A tryptophan stands out from one helix of the binding site on the phage tail assembly protein from Enterobacteriaceae, offering a broad aromatic face to a nanobody. Beside it lie hydrophobic residues, a stretch of strand and a glycine-rich turn. Every structure and outcome described here comes from computational prediction, and none from an assay.

Target sequence: MESENTIILKKPITAHGEELKELTFREPTGKDIRKNGWPYTMSAGGNIILSGPVIAAYIQDLAGVNPAAVDSMHPTDVNTVGWKIAGFFLVD

Starting nanobody: QVQLVESGGGLVQAGDSLRLSCAASGRTFRIGIIGWFRQALGKEREFVAVIIGKIGSTYYTDSVKGRFTISRDNAKNTVYLQMNSLKPEDTAVYYCARLEFKDGLNLFDPREYDYWGQGTQVTVSS

Predicted starting complex, target first:
């Protein structure tokens, strides 16, 4: 059984010398918001637009991986993870 | 599976206030993203207000800013729309709706919302 905060990667990455096929995210806190800001903005028309650089910072902090590991992620995985991270803020 | 029931509509005079309630129920319910929409006779359904996230961030269409306030009570699974300084232009059927989270969201678009109440009529006479 996988936790609801675990995302299986389309393409494995290497972090801390280990191959990772999935990332597990802790829930963000007020400190994370103070450090990183919000992972999305909202357009005047109501579209939620993910903030790529902020998403990258949240992946590092919430999944406990180094910047090089985040930089190596497949773009599709970043997008999937990005919406998971935004979900912590958009859904109760 | 998820049910939304609006209440609190009625006939009022311009300048009056009304408070609408949206009671949510269902088998496995969390409030999620709840918005209020309205539809005037002969017009398309339009966004009014939405409340999101754990902190309860709120967003409003421009024509109601400063007059309407959306709020929620998580313990009662209920979302409210306090409507002050009502105008004849506010006359419409008011609907609450719930959006299930997904990749790619527009919170103001009624087509994004998965569950709808049956609506409550608000009529504001001049």
């Amino acid at each position: 059984m996988e936790s609801e905060n675990t995302i299986i990667l389309k393409k494995p990455i290497t972090a801390h010398g280990e191959e990772l096929k999935e990332l597990t995210f802790r829930e963000p806190t007020g400190k994370d918001i103070r450090k990183n800001g919000w992972p999305y903005t909202m357009s005047a028309g109501g579209n939620i637009i993910l903030s790529g650089p902020v998403i990258a910072a949240y992946i590092q902090d919430l999944a406990g991986v180094n910047p090089a590991a985040v930089d190596s992620m497949h773009p599709t995985d970043v997008n999937t993870v990005g919406w998971k991270i935004a979900g912590f803020f958009l859904v109760d | 599976q998820v049910q939304l029931v609006e209440s609190g509509g009625g006939l009022v005079q311009a300048g009056d206030s009304l408070r609408l309630s949206c009671a949510a129920s269902g088998r496995t319910f969390r409030i999620g993203i709840i918005g209020w929409f309205r539809q005037a006779l002969g017009k398309e359904r339009e966004f009014v207000a939405v409340i999101i996230g754990k902190i309860g961030s709120t967003y409003y269409t421009d024509s109601v800013k400063g007059r309407f306030t959306i709020s929620r009570d998580n313990a009662k699974n209920t979302v409210y729309l306090q409507m002050n300084s009502l105008k004849p232009e506010d006359t419409a059927v008011y609907y609450c709706a719930r959006l299930e989270f997904k990749d790619g969201l527009n919170l103001f678009d009624p087509r994004e919302y998965d569950y709808w109440g049956q609506g409550t009529q608000v009529t504001v006479s001049s």

Numbering is sequential along each chain, not by an antibody scheme. In the starting model, the nanobody's CDR3 surrounds the tryptophan, W83, with F101, D103 and L105, while N106, L107 and F108 follow the target from M42 to I48. In CDR2, G53 forms a backbone hydrogen bond with target L90, K54 forms a salt bridge with target E27, and Y59 rests on target M42. All swaps are in the nanobody, and each mutant is compared with its parent, the best design up to that point.

## Mutant 1: positions 32, 104 and 108

Swapping G to L at position 32, G to Y at 104 and F to Y at 108 gives a far poorer predicted binder. No reliable complex emerges, so the new contacts are unknown. Both glycines had little or no contact, whereas F108 covered target M42, G45 and G46. Added bulk may distort the loops, but no single swap can be blamed.

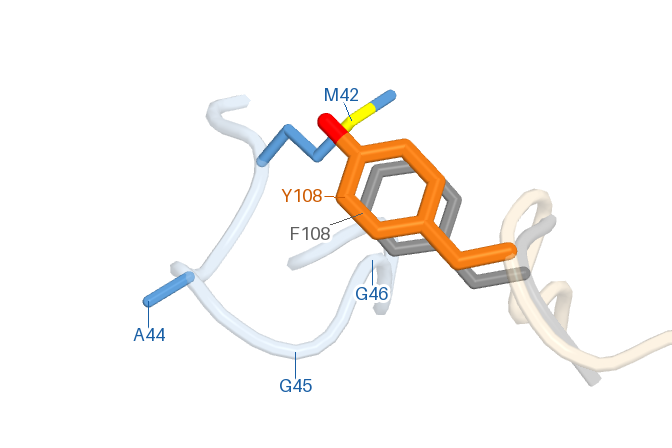
F to Y at position 108 near target M42 and A44 to G46, with the old side chain gray, the new one orange and target residues blue. Only one of the repeated predictions is pictured each time, with dashes for its possible hydrogen bonds; the text goes by what most predictions agree on, which may be fewer bonds.

## Mutant 2: positions 101, 107 and 108

With F to L at position 101, L to Q at 107 and F to L at 108, the modelled interface deteriorates severely, and the nanobody's placement becomes uncertain. F101 lay across target W83, G87, L90 and V91, while L107 and F108 shared target M42. Shrinking the aromatics and making the leucine polar plausibly strips both hydrophobic patches at once.

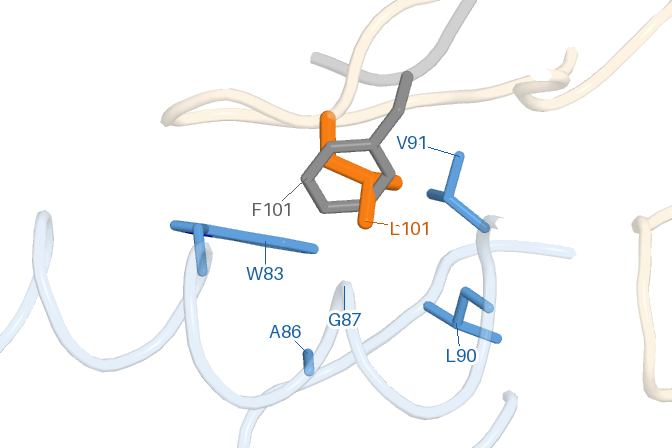
F to L at position 101, with target W83, G87, L90 and V91.

## Mutant 3: position 103

D to T at position 103 leaves predicted binding about the same, and the parent stays. Threonine rests against target W83 as aspartate did, suggesting that this contact needs no negative charge. The nanobody's R30 gains a hydrogen bond to the backbone of target D92, without evident benefit.

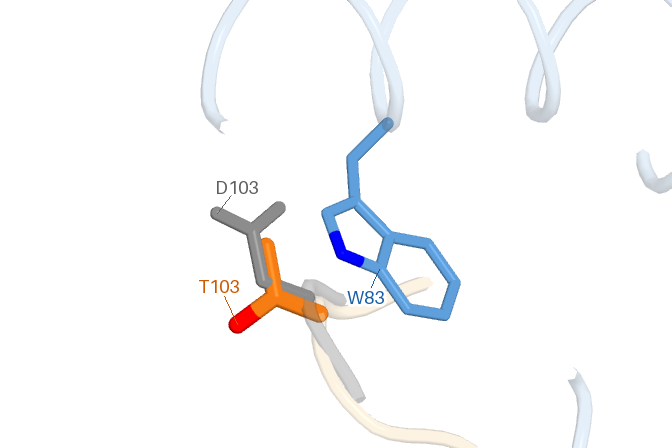
D to T at position 103 beside target W83.

## Mutant 4: position 104

The modelled interface is essentially unchanged by G to A at position 104, which is not kept. Both residues only graze target W83, so the added methyl has little to engage. New contacts from R30 to target D92 and from I52 to target L90 bring no net gain.

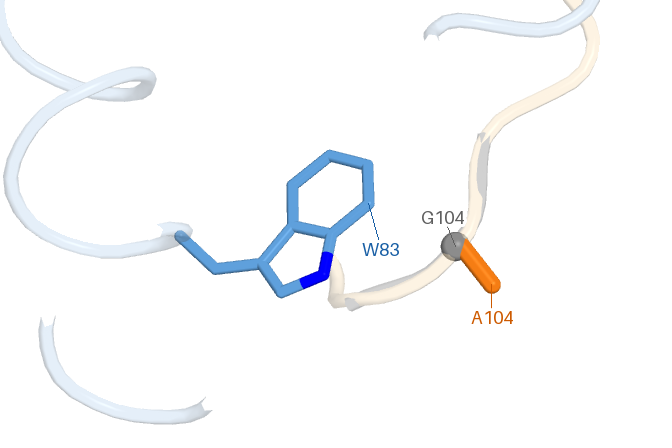
G to A at position 104 near target W83.

## Mutant 5: positions 103 and 104

D to E at position 103 together with G to N at 104 yields a better predicted binder, which becomes the parent. Glutamate keeps the contact with target W83 and, being a methylene longer, reaches a hydrogen bond with target N79. N104 remains peripheral. The new bond is the likeliest explanation, although the swaps are not separated.

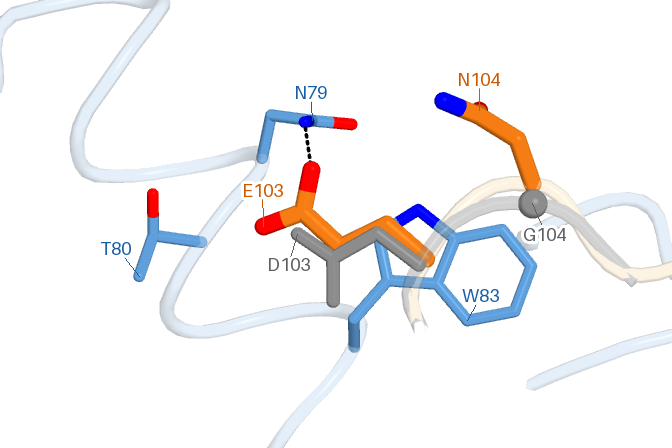
D to E at position 103 and G to N at 104, with target N79, T80 and W83.

## Mutant 6: positions 32 and 108

A mutant with G to S at position 32 and F to W at 108 is predicted to bind much worse. W108 keeps the phenylalanine's partners and adds target A44, but S32 loses glycine's faint contact with target V91 and D92. The backbone bond from G53 to target L90 also disappears. Either larger side chain could be shifting the nanobody.

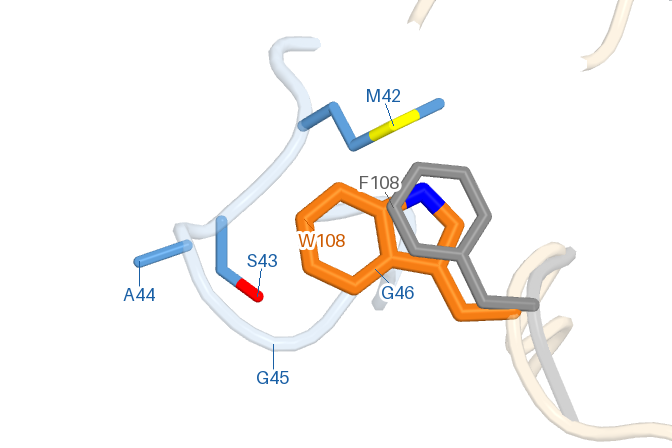
F to W at position 108 against target residues M42 to G46.

## Mutant 7: positions 103, 105 and 112

The modelled interface improves with E to Q at position 103, L to I at 105 and E to D at 112, and all three pass into the new parent. The contacts do not explain why. Q103 still bonds to target N79, I105 retains the backbone bond to target I48 and the packing with I48 and W83, and position 112 makes no lasting contact.

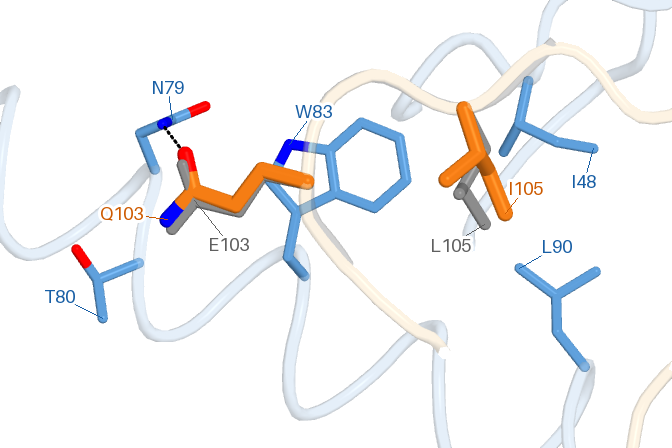
L to I at position 105 and E to Q at 103, with target I48, N79, W83 and L90.

## Mutant 8: positions 53, 103 and 107

Combining G to V at position 53, Q to F at 103 and L to S at 107 produces a much poorer predicted binder, with no dependable docking. Valine could crowd the backbone bond to target L90, phenylalanine cannot replace the hydrogen bond to target N79, and serine offers little to target M42 and I48. Any of these may contribute.

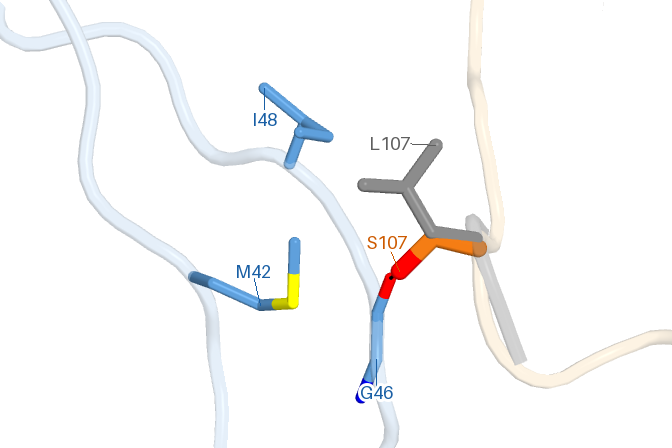
L to S at position 107, with target M42, G46 and I48.

## Mutant 9: positions 53 and 108

After G to D at position 53 and F to L at 108, the modelled interface deteriorates sharply. L108 keeps the same partners, but D53 loses the backbone bond to target L90, and R30 and G32 lose their bonds to target D92. New contacts with target L90 and V91 do not compensate. Position 53 may have no room for a side chain, though the smaller residue at 108 could also matter.

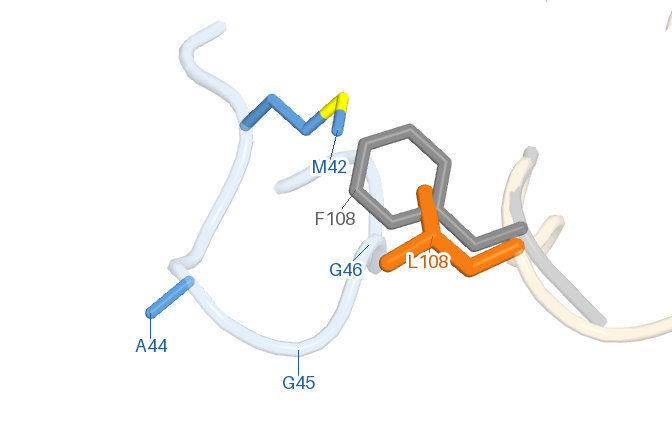
F to L at position 108, with target M42 and A44 to G46.

## Mutant 10: position 103

Reverting Q to E at position 103 makes no appreciable difference to predicted binding, so glutamine remains. Both side chains bond to target N79 and lie against W83. Reach appears to matter more than charge, and the gain in mutant 7 probably comes from I105, D112 or both.

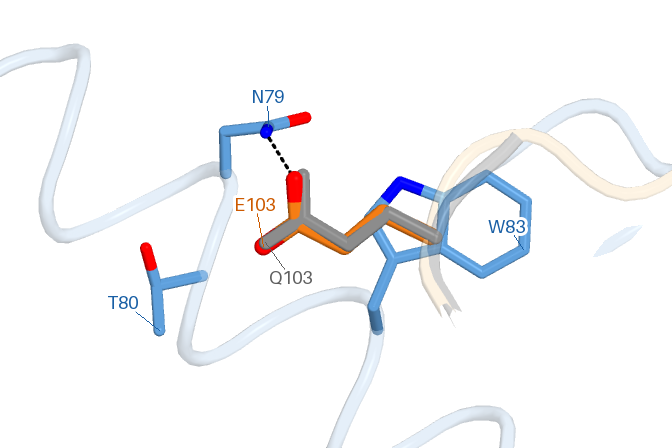
Q to E at position 103, with target N79, T80 and W83.

## Mutant 11: positions 30 and 59

With R to H at position 30 and Y to D at 59, the nanobody is predicted to bind worse. The shorter histidine still touches target D92 but loses the bond to its backbone. D59 still meets target M42, though a carboxylate is a poor match for methionine. F108 also loses M42 and G53 its bond to target L90, while a new backbone bond from K54 to target D92 fails to compensate.

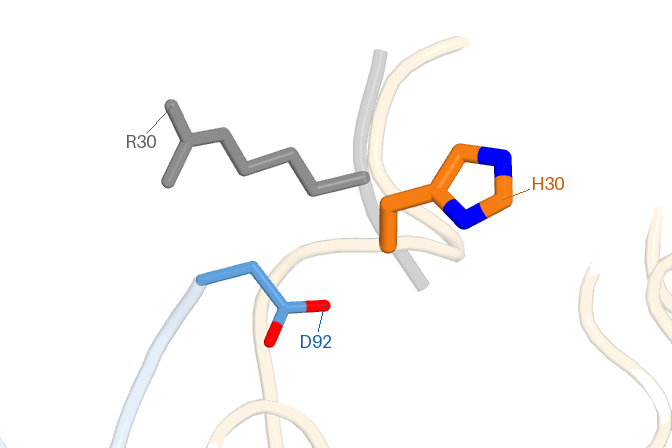
R to H at position 30 beside target D92.

## Mutant 12: positions 106 and 108

N to L at position 106 plus F to W at 108 makes a far poorer predicted binder, for which no trustworthy arrangement is found. N106 formed hydrogen bonds with target N47 and the backbone of G45, which a leucine side chain cannot do. The larger ring at 108 may further disturb the same turn.

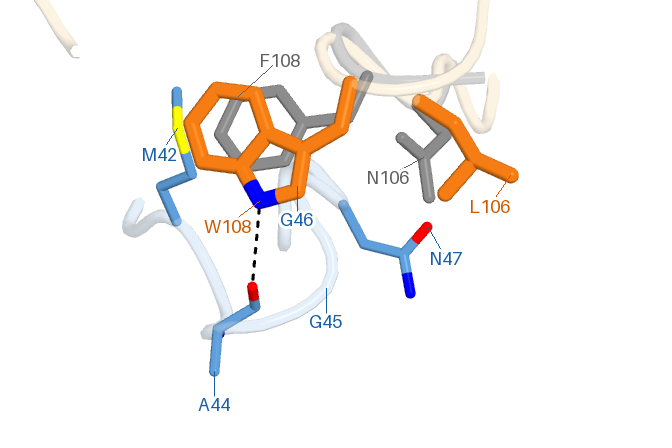
F to W at position 108 and N to L at 106, with target M42 and A44 to N47.

## Mutant 13: positions 59 and 102

Swapping Y to M at position 59 and K to M at 102 causes a steep deterioration of the modelled interface. M59 leaves target M42 and only brushes S43 and A44. Where lysine grazed target W83, M102 settles against W83, L90 and V91, while F101 loses W83 and G87. The methionine seems to compete with its aromatic neighbour, although the swap at 59 may share responsibility.

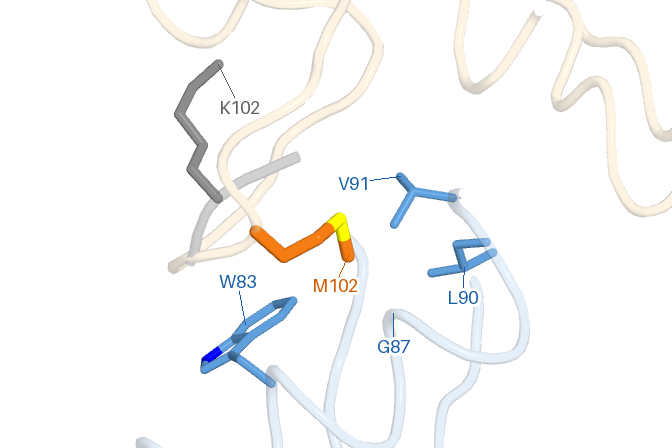
K to M at position 102, with target W83, G87, L90 and V91.

## Mutant 14: positions 54, 101 and 105

K to R at position 54, F to H at 101 and I to F at 105 together leave the nanobody predicted to bind far worse. R54 keeps lysine's contact with target D92, but R30 and G32 lose their bonds there. The smaller, more polar H101 only skims the helix, and F105 loses the backbone bond to target I48, perhaps because its ring holds the loop away.

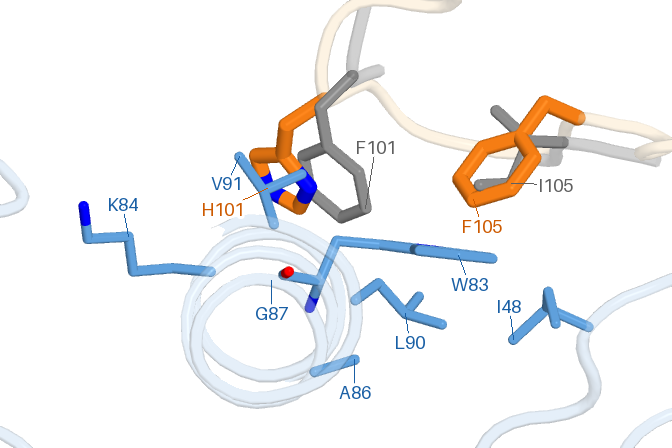
I to F at position 105 and F to H at 101, with target I48, W83, G87, L90 and V91.

## Mutant 15: position 108

On its own, F to W at position 108 gives a poorer predicted binder. Both rings cover target M42, G45 and G46, so the contacts offer no clear reason; the indole may simply fit the turn less well. The loss is smaller than in mutants 6 and 12, suggesting that their other swaps add to the damage.

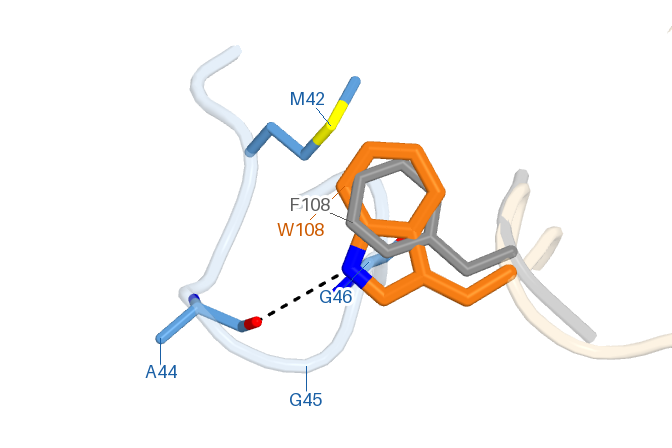
F to W at position 108, with target M42 and A44 to G46.

## Mutant 16: position 101

With F to Y at position 101 the nanobody is predicted to bind better, and this mutant becomes the parent. The ring keeps its packing against target W83, G87, L90 and V91, and the residue now hydrogen-bonds to the backbone of W83 and G87. The added hydroxyl probably finds polar partners at no cost to the hydrophobic fit.

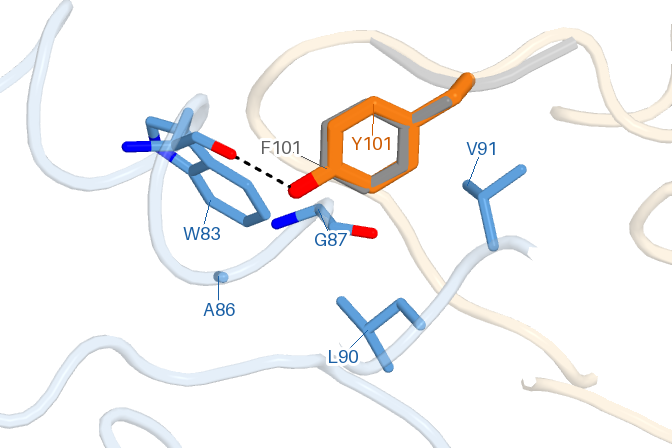
F to Y at position 101, with target W83, A86, G87, L90 and V91.

## Mutant 17: position 103

In the new parent, Q to E at position 103 leaves the modelled interface much as it was, and glutamine is retained. The bond to target N79 and the contact with W83 persist, so amide and carboxylate appear interchangeable alongside Y101 too.

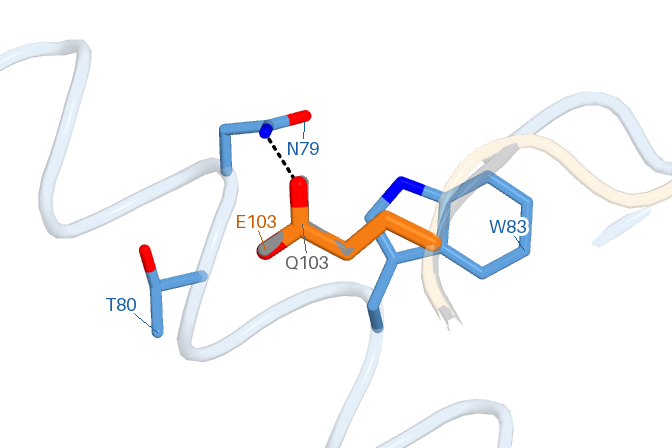
Q to E at position 103 near target N79, T80 and W83.

## Mutant 18: position 106

N to L at position 106 alone creates a much poorer predicted binder. Leucine touches target N47 but loses the hydrogen bonds to N47 and G45. Neighbouring I105 also loses its backbone bond to target I48 and its contact with W83. Since the two side chains are similar in size, the amide probably holds this stretch of CDR3 in register.

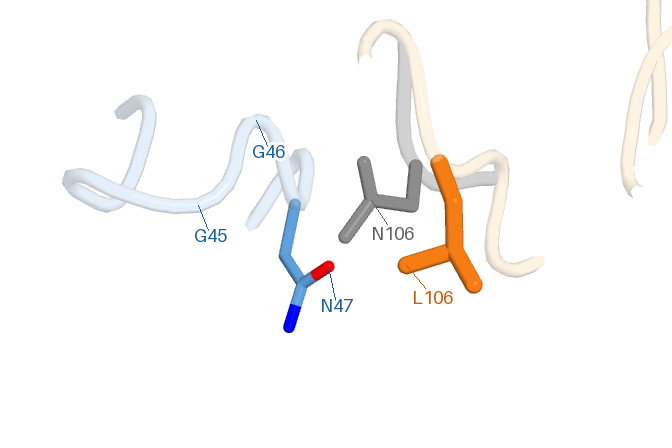
N to L at position 106, with target G45, G46 and N47.

## Mutant 19: positions 32, 101 and 102

The modelled interface deteriorates drastically with G to K at position 32, Y to D at 101 and K to L at 102, leaving no credible complex. G32 and K102 only skirted the target, whereas Y101 was anchored between target W83 and V91. Replacing that ring with a short, charged group is the most plausible cause, but it is not isolated.

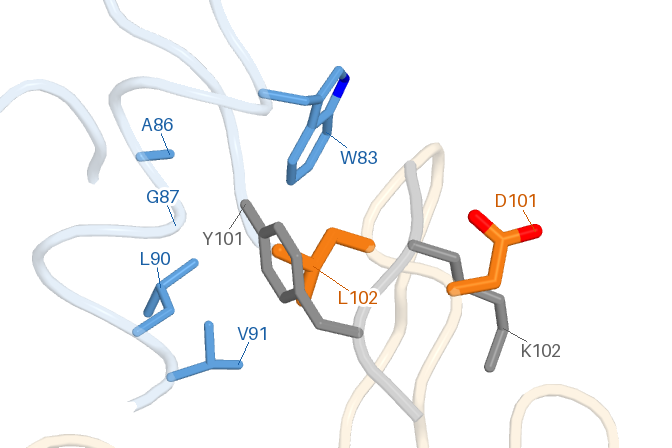
Y to D at position 101 and K to L at 102, with target W83, G87, L90 and V91.

## The final design and the site's preferences

The best design is mutant 16, which carries Y101, Q103, N104, I105 and D112. It is predicted to bind far better than the starting nanobody, and its interface is modelled with confidence.

Final nanobody: QVQLVESGGGLVQAGDSLRLSCAASGRTFRIGIIGWFRQALGKEREFVAVIIGKIGSTYYTDSVKGRFTISRDNAKNTVYLQMNSLKPEDTAVYYCARLEYKQNINLFDPRDYDYWGQGTQVTVSS

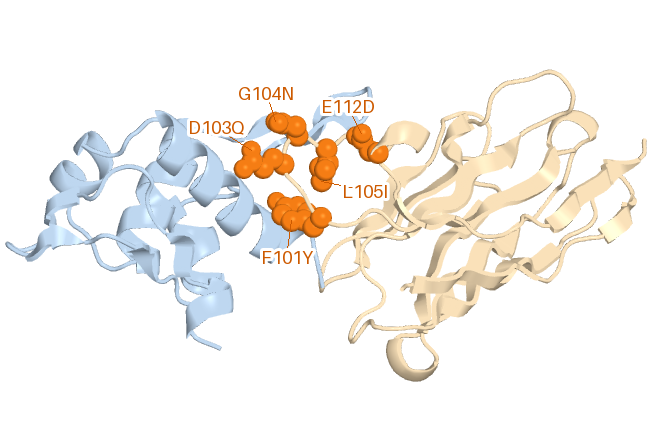
The final complex, with the target pale blue, the nanobody pale orange and side chains that differ from the start as orange spheres.

The predictions favor an interface carried mainly by CDR3. Against the target's W83 helix, they favor a large aromatic at nanobody position 101, preferably tyrosine, and a glutamine or glutamate at 103 to reach target N79. Along the strand and turn, they favor isoleucine or leucine at 105, asparagine at 106, leucine at 107 and phenylalanine at 108. These residues combine backbone pairing with hydrophobic cover of target M42 and I48. R30, G53 and Y59 support the edges at target D92, L90 and M42.

The clearest swaps to avoid are leucine at 106 and tryptophan at 108, each unfavourable alone. Evidence from combined swaps also cautions against side chains at glycines 32 and 53, smaller residues at 101, hydrophobic residues at 102, an aromatic at 105 and polar residues at 107. In these models, added bulk does not help, and the favored side chains preserve both the packing and the backbone hydrogen bonds.